# A nanobody against the strands and loops of a peptidase M15A domain

The site on this target, a peptidase M15A C-terminal domain-containing protein, poses a problem of mixed chemistry. Isoleucines and prolines lie among hydroxyl groups and charged side chains, so a binder must cover nonpolar surface while compensating any polar group that it takes out of water.

Target sequence: MLITPHFTLDEMTVSQLAAREGFDNAPPLEARANLQLLCGALEQVRALFDAPIIISSGYRSERVNRLIGGASDSQHVQGLAADFTVIEVSPRETVRRISKSAVPFDQLILEFDRWVHLSVTRGTPRRQVLTMRKGSGYLAGLQ

Starting nanobody (VHH): QVQLQESGGGLVQAGGSLRLSCAASGNIFSLYPNGWYRQAPGKEREFVAAINPEDATKYADSVKGRFTISRDNAKNTVYLQMNSLKPEDTAVYYCASDFGRYWGQGTQVTVSS

All structures here are generated by a model, and every effect on binding is predicted from them rather than measured. Numbering runs sequentially along each chain and follows no antibody scheme.

In the starting complex, the binder's CDR2 lies against the target strand bearing I54 and S56, while CDR3 meets the target stretch from T85 to P91. From the binder's framework, Y37 hydrogen-bonds to target E88, and F47 rests on target P52 and I87.

## The CDR3 phenylalanine and the CDR2 lysine

Round 1 makes the substitution F99→I in the binder's CDR3, and predicted affinity falls sharply. The phenylalanine lies against target T85, E88, V89, S90 and P91, whereas the isoleucine variant cannot be placed reliably. Hydrophobicity alone appears insufficient here.

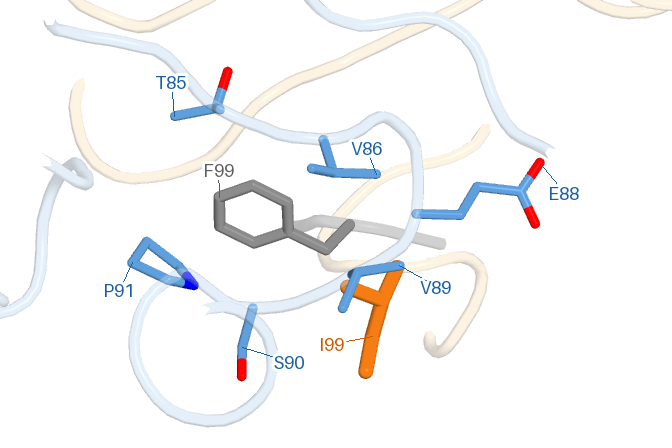
F99→I is shown with the old side chain in gray, the new one in orange and target residues, including T85, E88 and P91, in blue. Dashes in these pictures mark polar contacts in a single prediction; only those that persist from model to model count as bonds in the text.

In round 2, K58→V in CDR2 sends computed binding far down. The lysine forms a salt bridge with target E11, hydrogen-bonds to the backbone of target H6 and touches target P52. Valine has neither the reach nor the charge for those polar bonds, which may be why no dependable complex emerges.

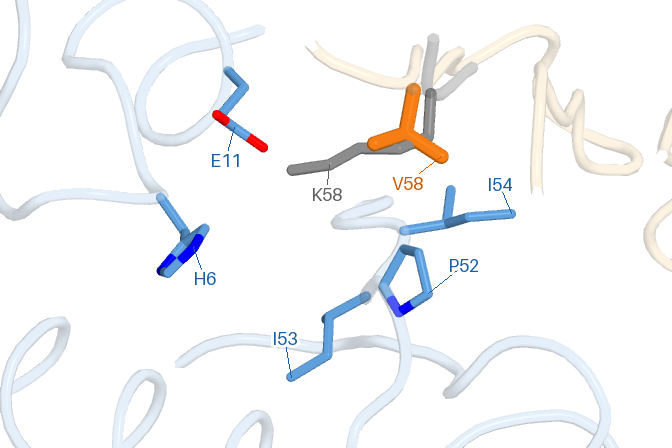
K58→V is shown with target H6, E11 and P52.

Round 3 tries F99→L, and the variant is much less likely to bind, by the model. Leucine branches at the same carbon as phenylalanine but offers no flat face to the target's E88–P91 stretch, and the binder's placement becomes uncertain.

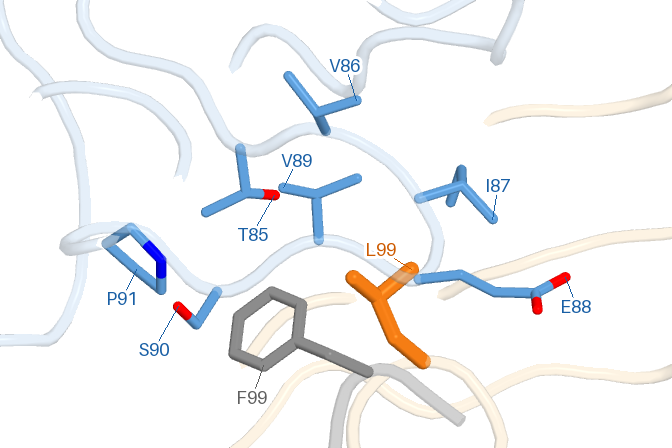
F99→L is overlaid on the earlier design's pose beside target T85 through P91.

With F99→V in round 4, predicted affinity is again far lower. No convincing binding mode replaces the ring's contacts, plausibly because valine can cover little of the same loop.

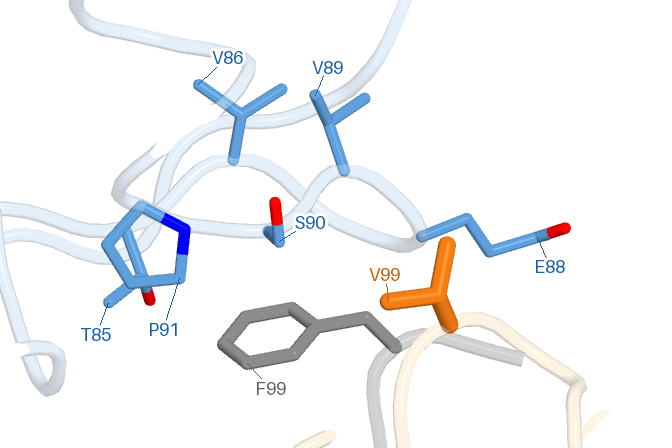
F99→V is superimposed on the earlier pose near target T85, E88 and P91.

Round 5 introduces F99→N, and predicted binding is greatly reduced. The model settles on no clear complex. An amide is planar, but it seems too small and polar to stand in for the ring.

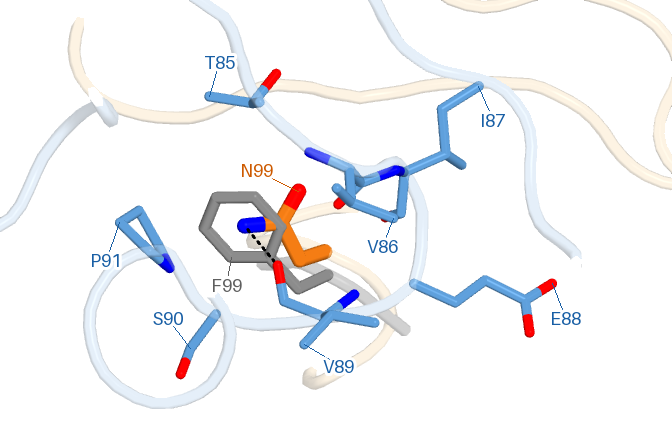
F99→N appears alongside target T85 through P91.

## The margins of the three CDRs

Round 6, still working from the starting design, makes T57→A in CDR2, and predicted affinity falls. The threonine only grazes target I54, yet the alanine variant has no reliable docking geometry. So slight a contact does not explain the loss.

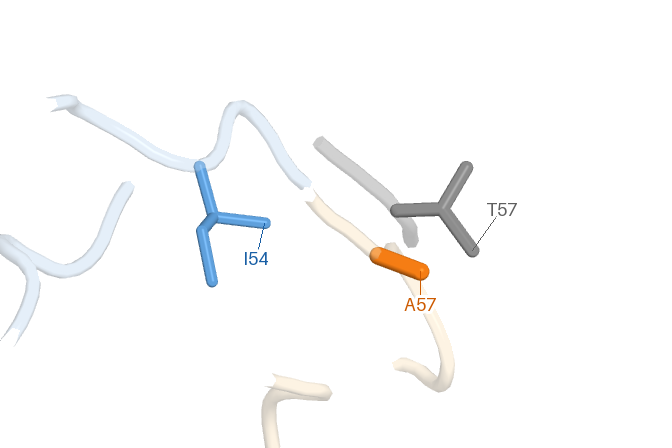
T57→A is shown near target I54.

In round 7, E54→D in CDR2 leaves predicted binding essentially unchanged. The glutamate rests against target S56. The shorter aspartate hydrogen-bonds to it and makes a backbone hydrogen bond with target Q16, while binder N52 gains one to target T85. These bonds may only repay the cost of displacing water, and the substitution is not kept.

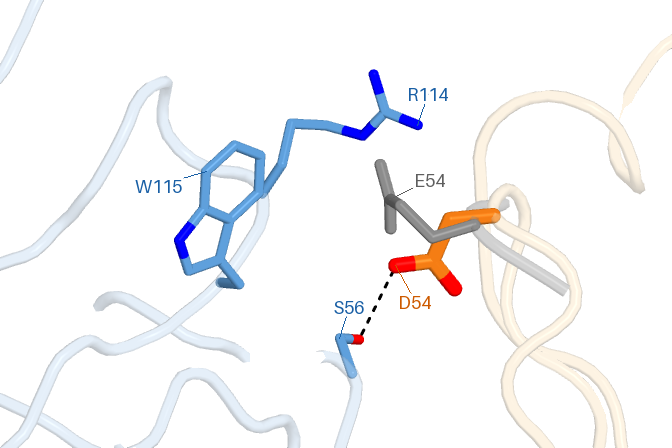
E54→D is shown with target S56, R114 and W115.

Round 8 puts G100→E into CDR3, and computed binding goes down steeply. The glycine has no persistent target contact, and the variant has no trustworthy placement. Repulsion from target E88 or strain in the loop carrying binder F99 could be responsible.

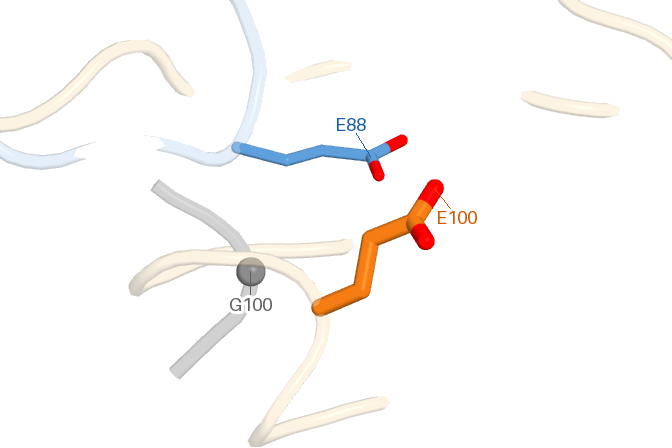
G100→E appears beside target E88.

After S30→D in CDR1, in round 9, predicted affinity stays about level. Both side chains merely brush target R114, so the added charge finds no salt bridge. Serine stays.

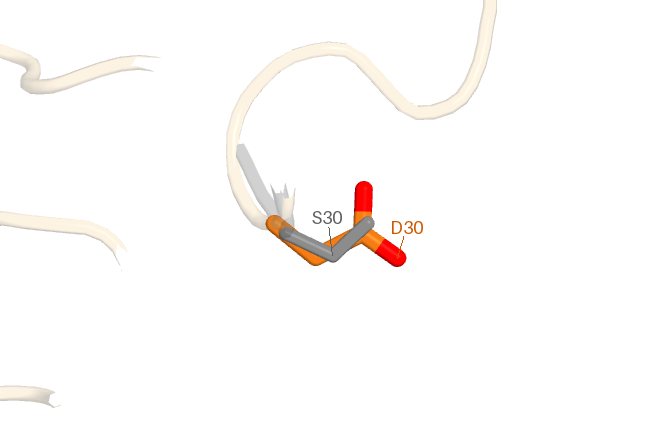
S30→D is shown with no target residue near enough to draw.

## Facing the target's strands and adjoining loop

Round 10 tests F99→D, which makes the binder far less likely to bind, by the model. The ring's contacts give way to an ill-defined complex. Aspartate removes the aromatic surface and probably brings a like charge close to target E88.

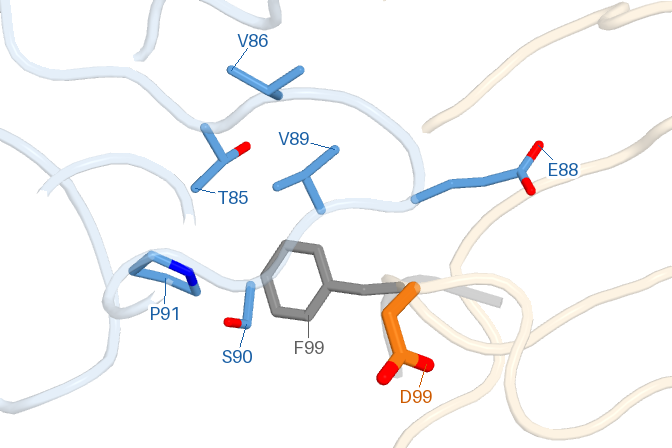
F99→D is laid onto the earlier pose beside target E88, V89, S90 and P91.

Round 11 makes N52→V in CDR2, and predicted affinity rises. Both residues sit against target I54, but valine presumably suits that hydrocarbon better than an amide does. Elsewhere, binder S30 gains a backbone hydrogen bond with target R114 and binder E54 meets target W115, while binder F47 loses its contact with target I87. This variant becomes the best design so far.

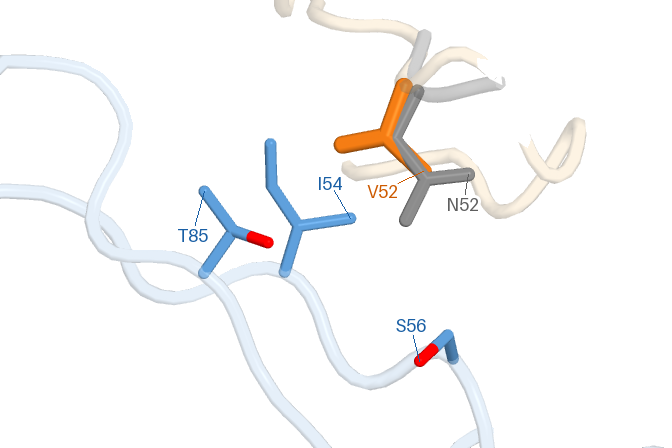
N52→V is shown with target I54, S56 and T85.

Round 12 adds D55→E to that design's CDR2, and predicted binding is reduced. Either acid makes only glancing contact with target Q16, so the contacts leave the result unexplained. Aspartate is retained.

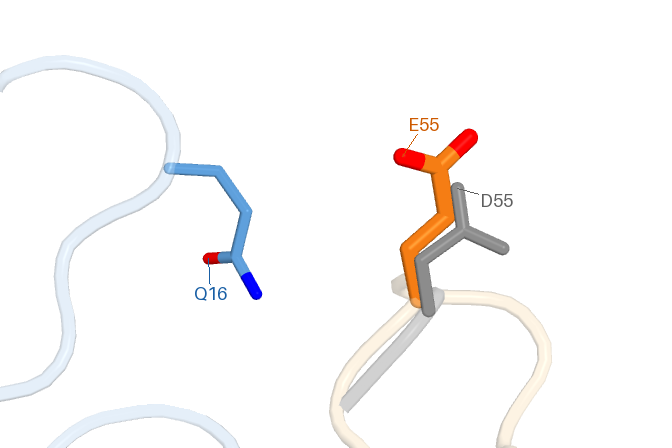
D55→E appears near target Q16.

With F99→Y in round 13, computed binding goes up. Tyrosine lies against the same target residues as phenylalanine, T85 and E88 through P91, which supports the inference that this surface favors an aromatic ring. No new hydrogen bond appears to account for the hydroxyl's benefit. Y99 is carried forward with V52.

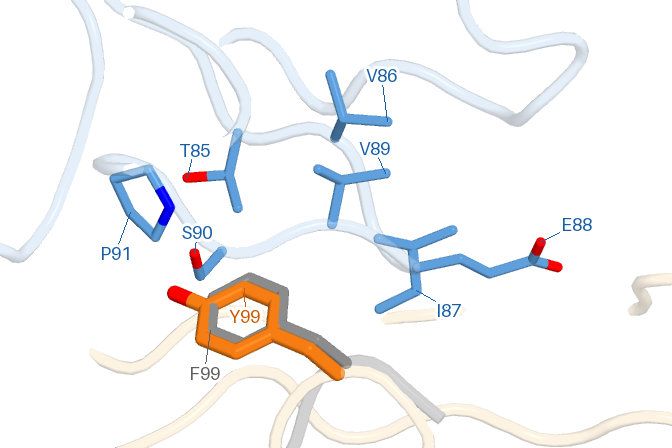
F99→Y is shown against target T85 through P91.

## Around the target's isoleucines and T85

Round 14 makes A50→G in CDR2, and predicted affinity is higher. The alanine sits against target I54 and I87, which glycine scarcely reaches. However, binder F47 regains target I87, and binder V52 meets target T85 as binder Y99 loses it. Removing the methyl group may let its neighbors settle closer, and G50 joins the best design so far.

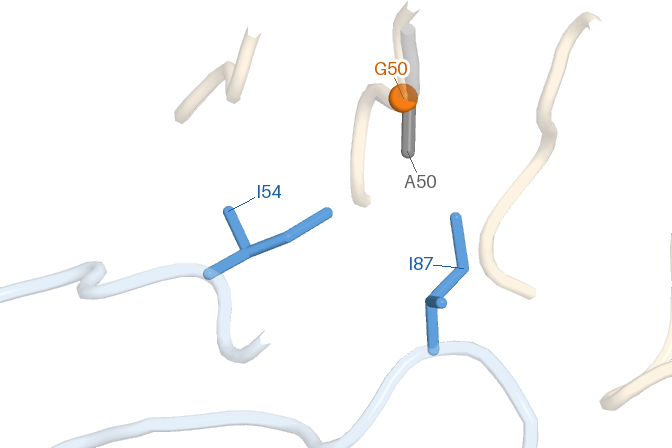
A50→G is shown with target I54 and I87.

In round 15, I51→T in CDR2 lowers predicted affinity. Both residues have only marginal contact with target I54, and binder P33 even gains a contact with target I87. The isoleucine may support CDR2 from within, though the interface contacts cannot show this. It stays in place.

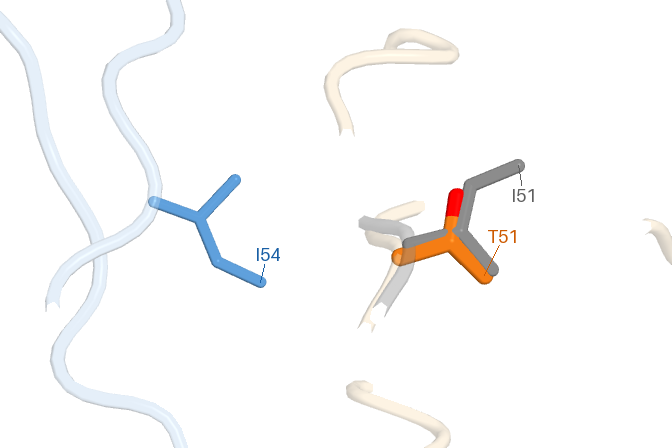
I51→T appears near target I54.

Round 16 tries Y99→D, and computed binding drops far below that of the best design so far. With the ring gone from target E88 through P91, the model finds no secure arrangement. V52 and G50 apparently cannot make up for its absence, and tyrosine remains.

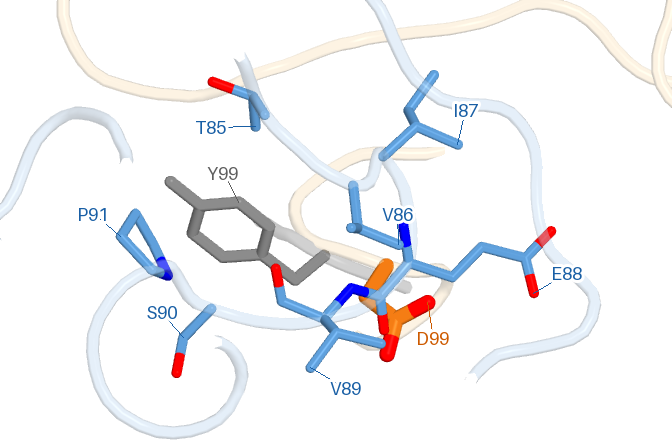
Y99→D is overlaid on the earlier pose beside target T85 through P91.

Round 17 places P33→T in CDR1, and predicted affinity falls a long way. The proline only skims target T85 and I87. Threonine hydrogen-bonds to the first and presses against the second, while binder V52 loses its contact with target T85. These changes hardly explain so large a fall, although proline's rigid backbone may help to shape CDR1. The substitution is discarded.

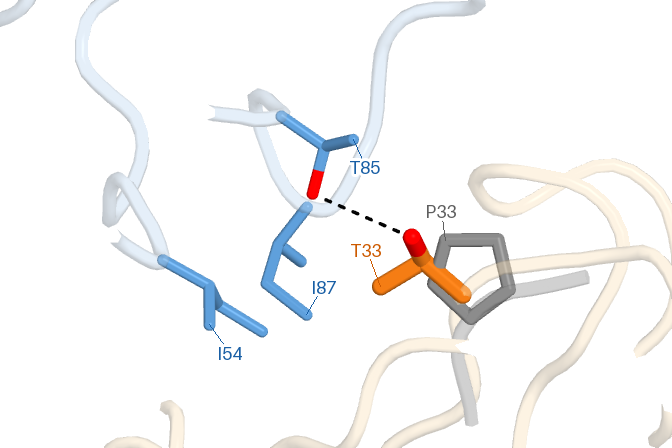
P33→T is shown with target I54, T85 and I87.

## The interface as a whole

The best design overall combines A50→G, N52→V and F99→Y. Its predicted affinity is far higher than that of the starting nanobody, and its interface is modelled with confidence.

Final sequence: QVQLQESGGGLVQAGGSLRLSCAASGNIFSLYPNGWYRQAPGKEREFVAGIVPEDATKYADSVKGRFTISRDNAKNTVYLQMNSLKPEDTAVYYCASDYGRYWGQGTQVTVSS

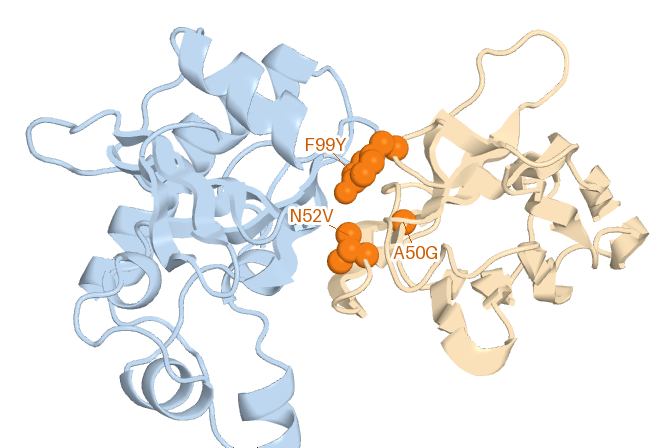
The final complex is shown with the target in pale blue, the binder in pale orange and the side chains that differ from the start as orange spheres.

The predictions favor an aromatic ring at binder position 99, preferably tyrosine, against target E88 through P91. They also favor lysine at 58, reaching target E11 and the H6 backbone. Over target I54 and T85 they prefer a compact nonpolar valine at 52, with glycine nearby at 50.

Other contacts complete the modelled interface. Binder Y37 hydrogen-bonds to target E88, binder F47 covers target P52 and I87, and binder A56 rests on target S56, although none of these binder positions is varied. Binder E54 forms a salt bridge with target R114 and leans on target W115, while binder S30 makes a backbone hydrogen bond with the same arginine.

The predictions disfavor aliphatic or small polar residues at binder position 99, valine at 58 and glutamate at 100. They also favor keeping binder P33, I51, D55 and T57, since the replacement tried at each reduces predicted binding even though the original hardly meets the target.